# Shaping a nanobody against a molybdopterin synthase sulfur carrier

The target is the molybdopterin synthase sulfur carrier subunit from Chloroflexota, or possibly one domain of it: MCREVPFKMELNVRLFALYRERAGQNTISVAVPDGATVADLTDEVRKRLPNLAPPEVKIVVAVNTDYADEDVILQAGDDVCLIPPVSGG

The starting nanobody is: QLQLVESGGGLVQAGGSLRLSCTASGSADIMGWFRQGPGKEREFVAVIGWKRQRTYYVDSVKGRFTISRDNAKNTLYLQMNSLKSEDTAVYYCAAFLLGDEPYEYWGKGTRVTVSS

Residues are numbered sequentially along each chain, without an antibody numbering scheme.

The target site combines a largely nonpolar patch (F16, A62, C81, I83) with two loop segments, T65 to D69 and P84 to S87. Basic R14, R20 and K58 also belong to it. Initially, binder I30, F96, L98 and P102 cover the patch, binder Y56 rests against target K58 and Y67, and binder E101 forms a salt bridge with target R20.

All structures and outcomes here are computed rather than measured, with binding changes reflecting how a structure predictor rates each interface. Each variant is built from, and compared with, the parent sequence, meaning the best design so far.

## 1. G49P/Y103H

With G49P/Y103H, computed binding goes down, and the parent stays. Binder G49 only grazes target D66 and Y67, as binder Y103 does F16 and R20. The variant cannot be placed reliably, so its contacts are unknown. Proline restricts the backbone and removes an amide hydrogen, which could disturb the binder's strand, but its effect cannot be separated from the histidine's.

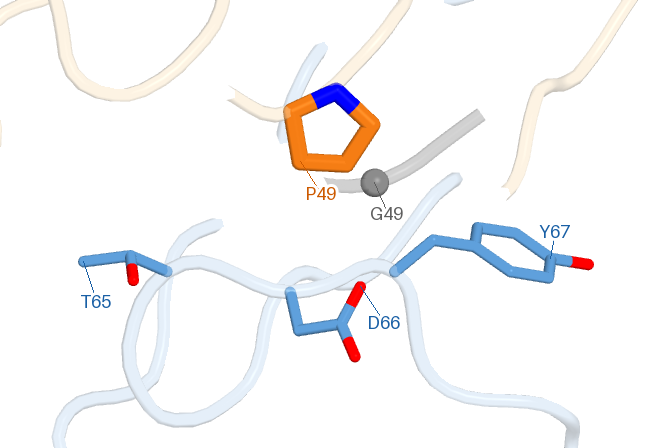
G49P is shown near target T65, D66 and Y67, with the old side chain gray, the new one orange and target residues blue. Throughout, dashed lines are the polar contacts of just the one model drawn; some don't hold up in repeat predictions, and the text doesn't count them.

## 2. I30Y/E101D

I30Y/E101D weakens the modelled interaction and is dropped. In the parent, binder I30 fits against target A62, T65, D66 and I83, while E101 pairs with target R20. No dependable arrangement emerges for the variant. Tyrosine may be too bulky for that space, or aspartate, one methylene shorter than glutamate, may struggle to reach the arginine.

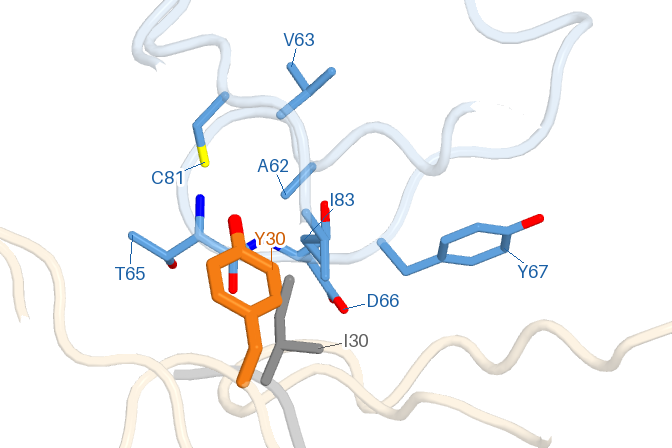
I30Y is drawn among target residues including A62, T65, D66 and I83.

## 3. F96W

F96W alone lowers computed binding, so phenylalanine stays. Its ring lies against target F16, I83 and P84. Tryptophan is also aromatic, but its fused rings plausibly need more room than this spot offers. That remains an inference, since the variant's position on the target is uncertain.

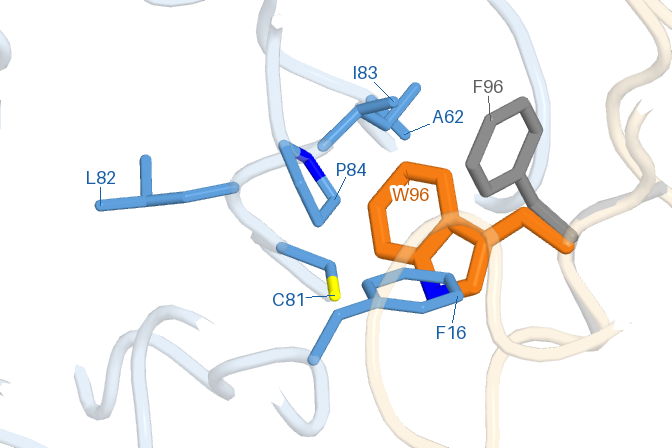
F96W is overlaid on the parent's pose beside target F16, I83 and P84.

## 4. R54L/P102L

The modelled interaction gets much stronger with R54L/P102L. Binder R54 only skims target D66, Y67 and V72, whereas L54 settles against Y67. L102 keeps proline's contacts with target R14, L15, F16 and C81, though a backbone hydrogen bond to R20 disappears. Elsewhere, binder I30 gains target Y67 and binder W106 gains V86, while binder R42 stops packing against S87.

Leucine suits the aromatic surfaces at both positions, so better nonpolar packing is a reasonable explanation, although neither mutation is tested alone. Both enter the parent sequence.

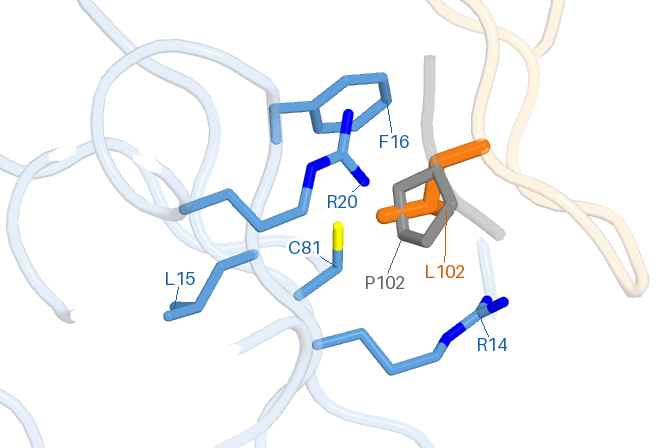
P102L appears with target R14, L15, F16, R20 and C81.

## 5. L98H/Y103W

Computed binding falls sharply for L98H/Y103W, and neither mutation is kept. Binder L98 touches target F16, T65 and C81 and makes a backbone hydrogen bond with R14. H98 retains only T65. Binder G99 also loses its bond to R14, and binder I30 and F96 lose target I83 and F16, respectively.

New contacts, including a hydrogen bond from W103 to the target P84 backbone, do not compensate. A polar histidine may be a poor cover for the nonpolar patch, though the tryptophan could contribute too.

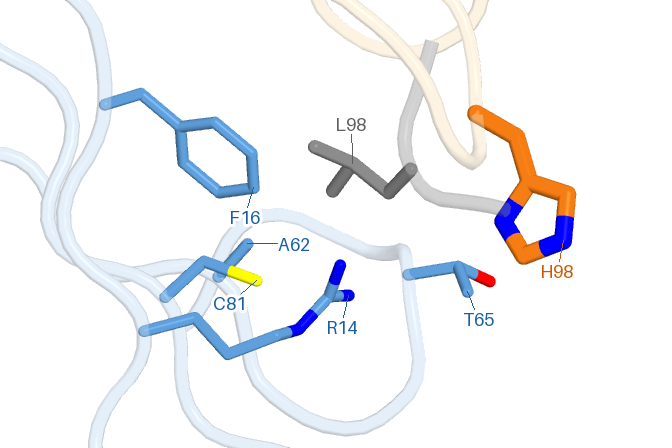
L98H is shown with target R14, F16, A62, T65 and C81.

## 6. F96Y/Y103E

F96Y/Y103E leaves computed binding about level, and the parent is retained. Either ring at binder position 96 meets target F16 and I83, and either residue at 103 merely brushes F16. Other contacts trade off: binder K51 gains a backbone hydrogen bond to target D66, for example, while binder I30 leaves I83. Neither new side chain finds a new partner, consistent with the flat result.

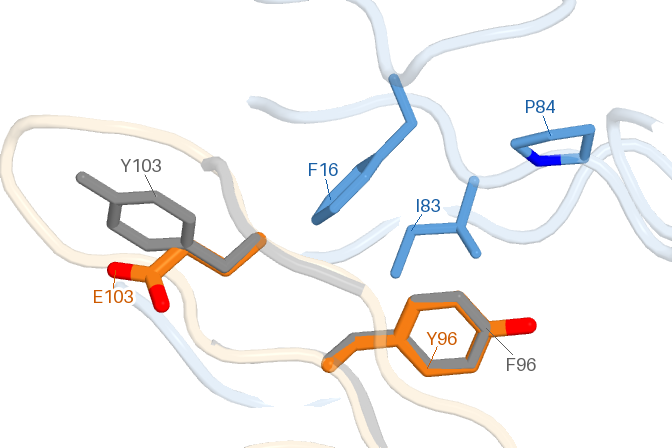
F96Y and Y103E are drawn beside target F16, I83 and P84.

## 7. A28T/E104L

The modelled interaction hardly changes with A28T/E104L, which is not carried forward. Binder position 28 has no lasting target contact before or after. At 104, both glutamate and leucine lean on target F16, suggesting that this contact does not need a charge. Binder V47 and W106 lose packing with target Y67 and S87, respectively, at little apparent cost.

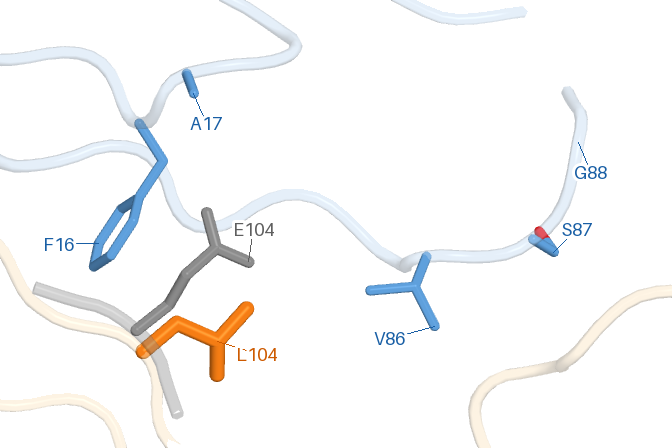
E104L appears with target F16, A17 and V86 to G88.

## 8. D29F/Y56W

Computed binding goes up with D29F/Y56W, which becomes the parent sequence. Binder D29 lightly touches target T65, and F29 has no consistent partner. W56 keeps tyrosine's partners, target K58 and Y67, and its broader ring may cover the lysine's carbon chain and the aromatic ring more fully.

The wider interface also shifts. Binder F44 meets target V60, K51 makes a backbone hydrogen bond to target D66, and the E101 salt bridge to target R20 returns. Meanwhile, binder I30, F34 and F96 lose I83, P85 and F16, respectively. Either mutation could drive these changes.

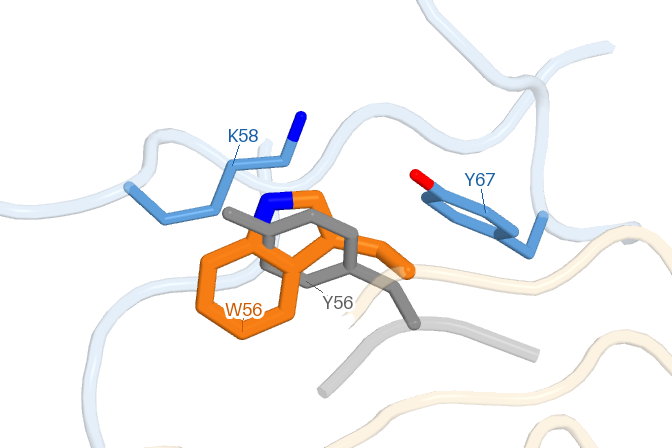
Y56W is shown beside target K58 and Y67.

## 9. I30V/W56Y

I30V/W56Y makes the modelled interaction much weaker and is discarded. Local contacts do not explain the size of the drop: V30 keeps target D66 and Y67 and adds I83, while Y56 still meets target K58 and Y67. Some packing is gained elsewhere, but binder F44 leaves target V60 and the E101 salt bridge breaks. The result fits a preference for tryptophan at 56, although the smaller valine may also matter.

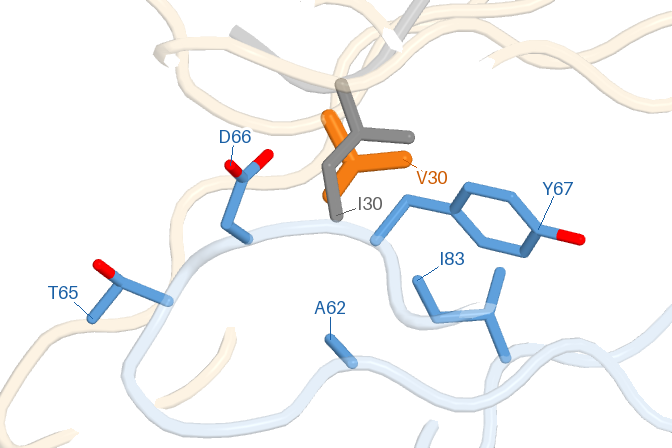
I30V is drawn with target A62, T65, D66, Y67 and I83.

## 10. W56Y/F96H

With W56Y/F96H, computed binding drops steeply, leaving the parent in place. Binder W56 had covered target K58 and Y67, and binder F96 had touched I83. The variant has no trustworthy docking geometry. Shrinking one ring while making the other smaller and more polar may loosen both regions at once.

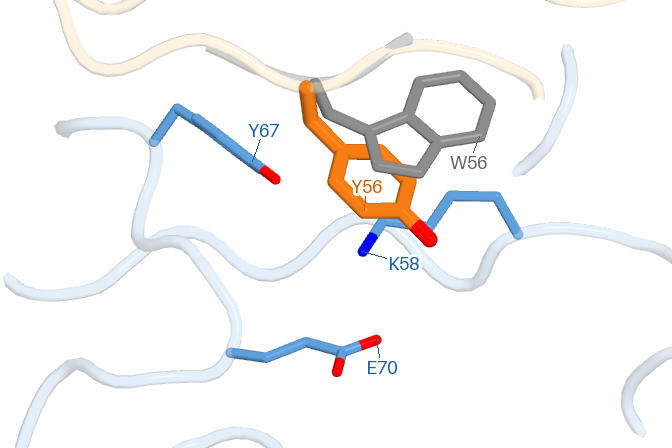
W56Y is superimposed on the parent's pose near target K58, Y67 and E70.

## 11. V47F/W50N

V47F/W50N greatly weakens the modelled interaction and is set aside. Binder W50 packs against target D66, makes a backbone hydrogen bond with it, and bonds to the T65 backbone. N50 preserves only the backbone bond to D66. Binder position 47 switches from target Y67 to V60, while binder I30, F44 and W56 lose D66, V60 and Y67, respectively. Removing the indole may loosen the hold on this loop, and the larger F47 may displace its neighbors.

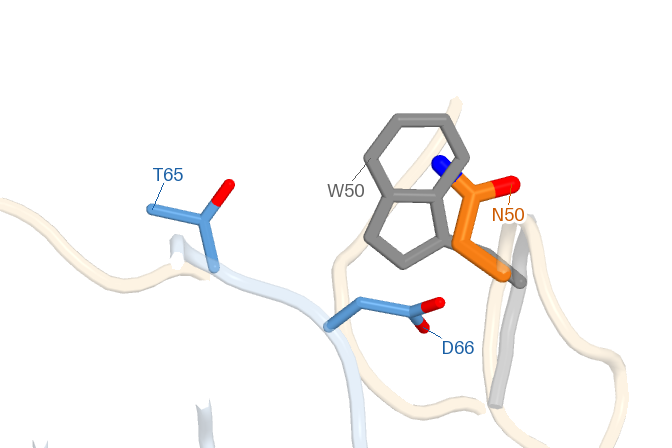
W50N appears next to target T65 and D66.

## 12. E104L

On its own, E104L has no appreciable effect on computed binding, so glutamate stays. Both side chains contact target V86 in this background, and binder F44 loses its contact with target P85. As in variant 7, the charge at 104 seems dispensable, and a nonpolar replacement brings no clear benefit.

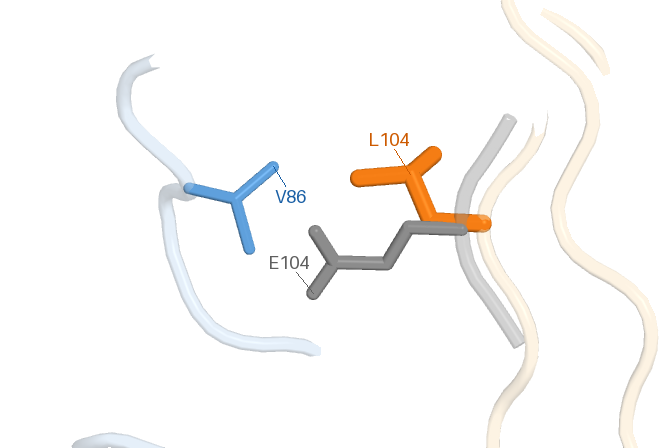
E104L is shown alongside target V86.

## 13. G49W/W50D

Computed binding is far lower with G49W/W50D, and the parent is unchanged. Binder G49 sits just within reach of target D66 and Y67, while W50 hydrogen-bonds to T65 and D66. The variant's placement is too uncertain to assign contacts. Tryptophan at 49 could crowd the loop, while aspartate at 50 removes the indole and may repel target D66.

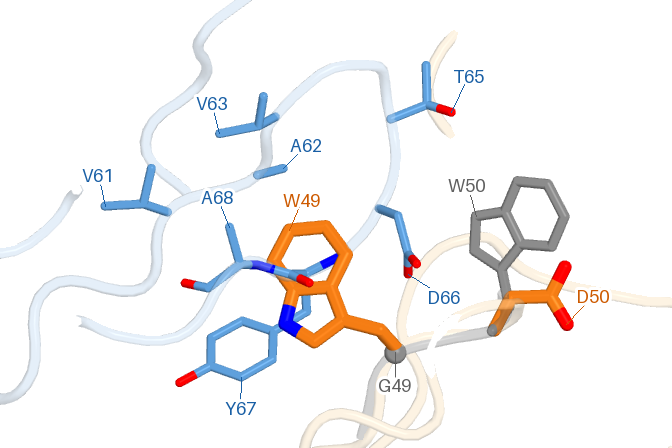
G49W and W50D are laid onto the parent's pose near target residues including T65, D66 and Y67.

## 14. L98I

The modelled interaction holds roughly steady with L98I, and leucine is retained. Both isomers contact target F16, T65 and C81. Binder I30, F34 and V47 gain packing with target A62, P85 and V60, respectively, while the E101 salt bridge is lost. Position 98 appears to tolerate different branching when size and nonpolar character are preserved.

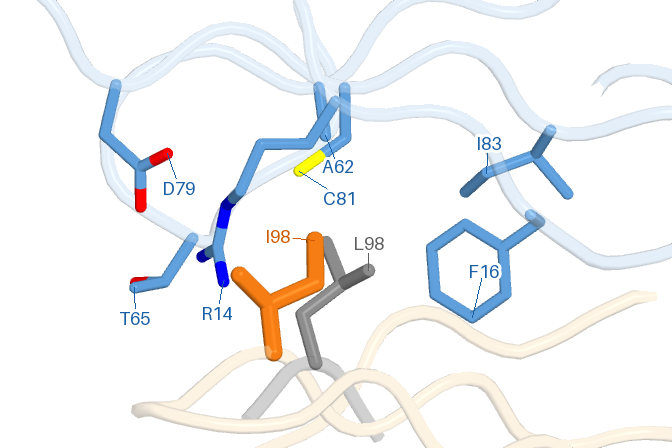
L98I is drawn among target residues including R14, F16, T65 and C81.

## 15. F96Y

F96Y by itself raises computed binding and joins the parent sequence. Y96 keeps the contact with target I83 and adds a hydrogen bond to the P85 backbone. Binder F34 also regains target P85, and binder F44 reaches K58.

The hydroxyl probably helps by adding a polar anchor while preserving the ring's fit. In variant 6, the same mutation makes no such bond and the pair brings no gain, so either Y103E or the different parent may account for the contrast.

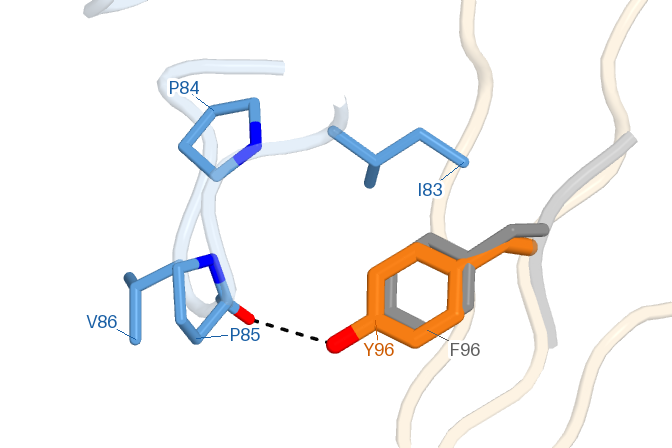
F96Y appears with target I83, P84, P85 and V86.

## 16. K51M

K51M makes the modelled interaction much weaker, so lysine stays. Both residues make a backbone hydrogen bond to target D66. The visible loss is next door, where binder W50 gives up its bond to the target T65 backbone and its packing against D66. Lysine may help position W50, or its positive charge may favor the approach to acidic D66, although no salt bridge is seen.

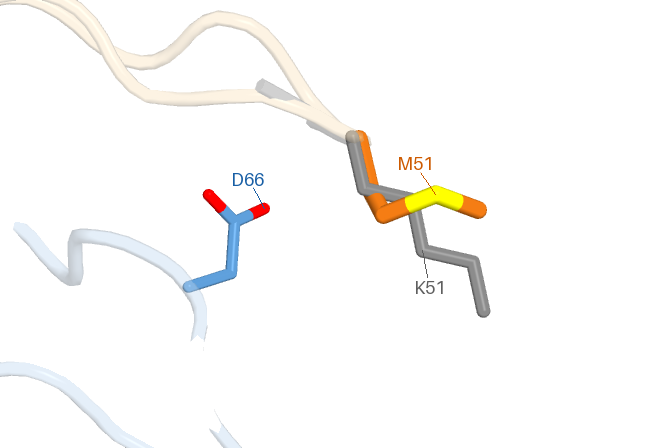
K51M is shown beside target D66.

## The resulting design

The best design overall is variant 15, carrying D29F/R54L/Y56W/F96Y/P102L. Its computed binding is far stronger than the starting nanobody's, and its interface is predicted with confidence.

Its sequence is: QLQLVESGGGLVQAGGSLRLSCTASGSAFIMGWFRQGPGKEREFVAVIGWKRQLTWYVDSVKGRFTISRDNAKNTLYLQMNSLKSEDTAVYYCAAYLLGDELYEYWGKGTRVTVSS

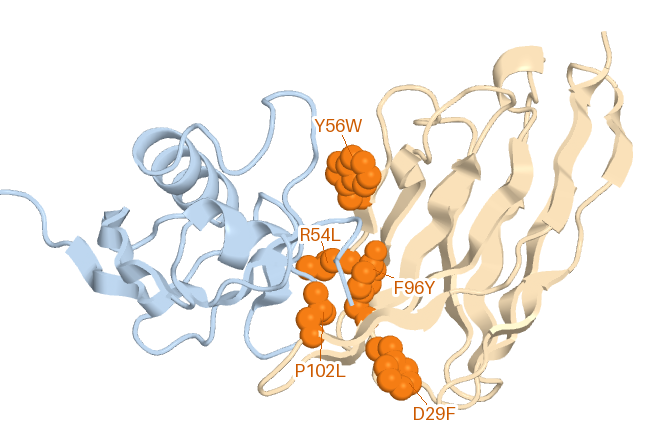
The whole final complex is shown with the target pale blue, the binder pale orange and side chains that differ from the start as orange spheres.

## What this target wants from a binder

Along the target's T65 to D69 loop, the predictions favor backbone hydrogen bonds surrounded by packing. Binder W50, K51 and R52 all bond to target D66, with the clearest side-chain evidence supporting lysine at 51. Aliphatic I30, V47 and L54 and aromatic W56 gather around target Y67, although these positions are only tested in paired mutations.

On the nonpolar patch, the predictions favor leucine or isoleucine at binder 98 and, in the final background, tyrosine at 96 to touch target I83 and bond to the P85 backbone. Leucine at 102, introduced together with L54, covers target F16 and I83. Binder F34 and F44 rest on target P85, while G99 and E101 supply polar links to target R14 and R20. Binder position 104 accepts glutamate or leucine.

The predictions argue directly against methionine at binder 51 and tryptophan at 96. Paired mutations also suggest avoiding histidine at 96 or 98, proline or tryptophan at 49, bulky rings at 30 or 47, small polar residues at 50, and a return to tyrosine at 56.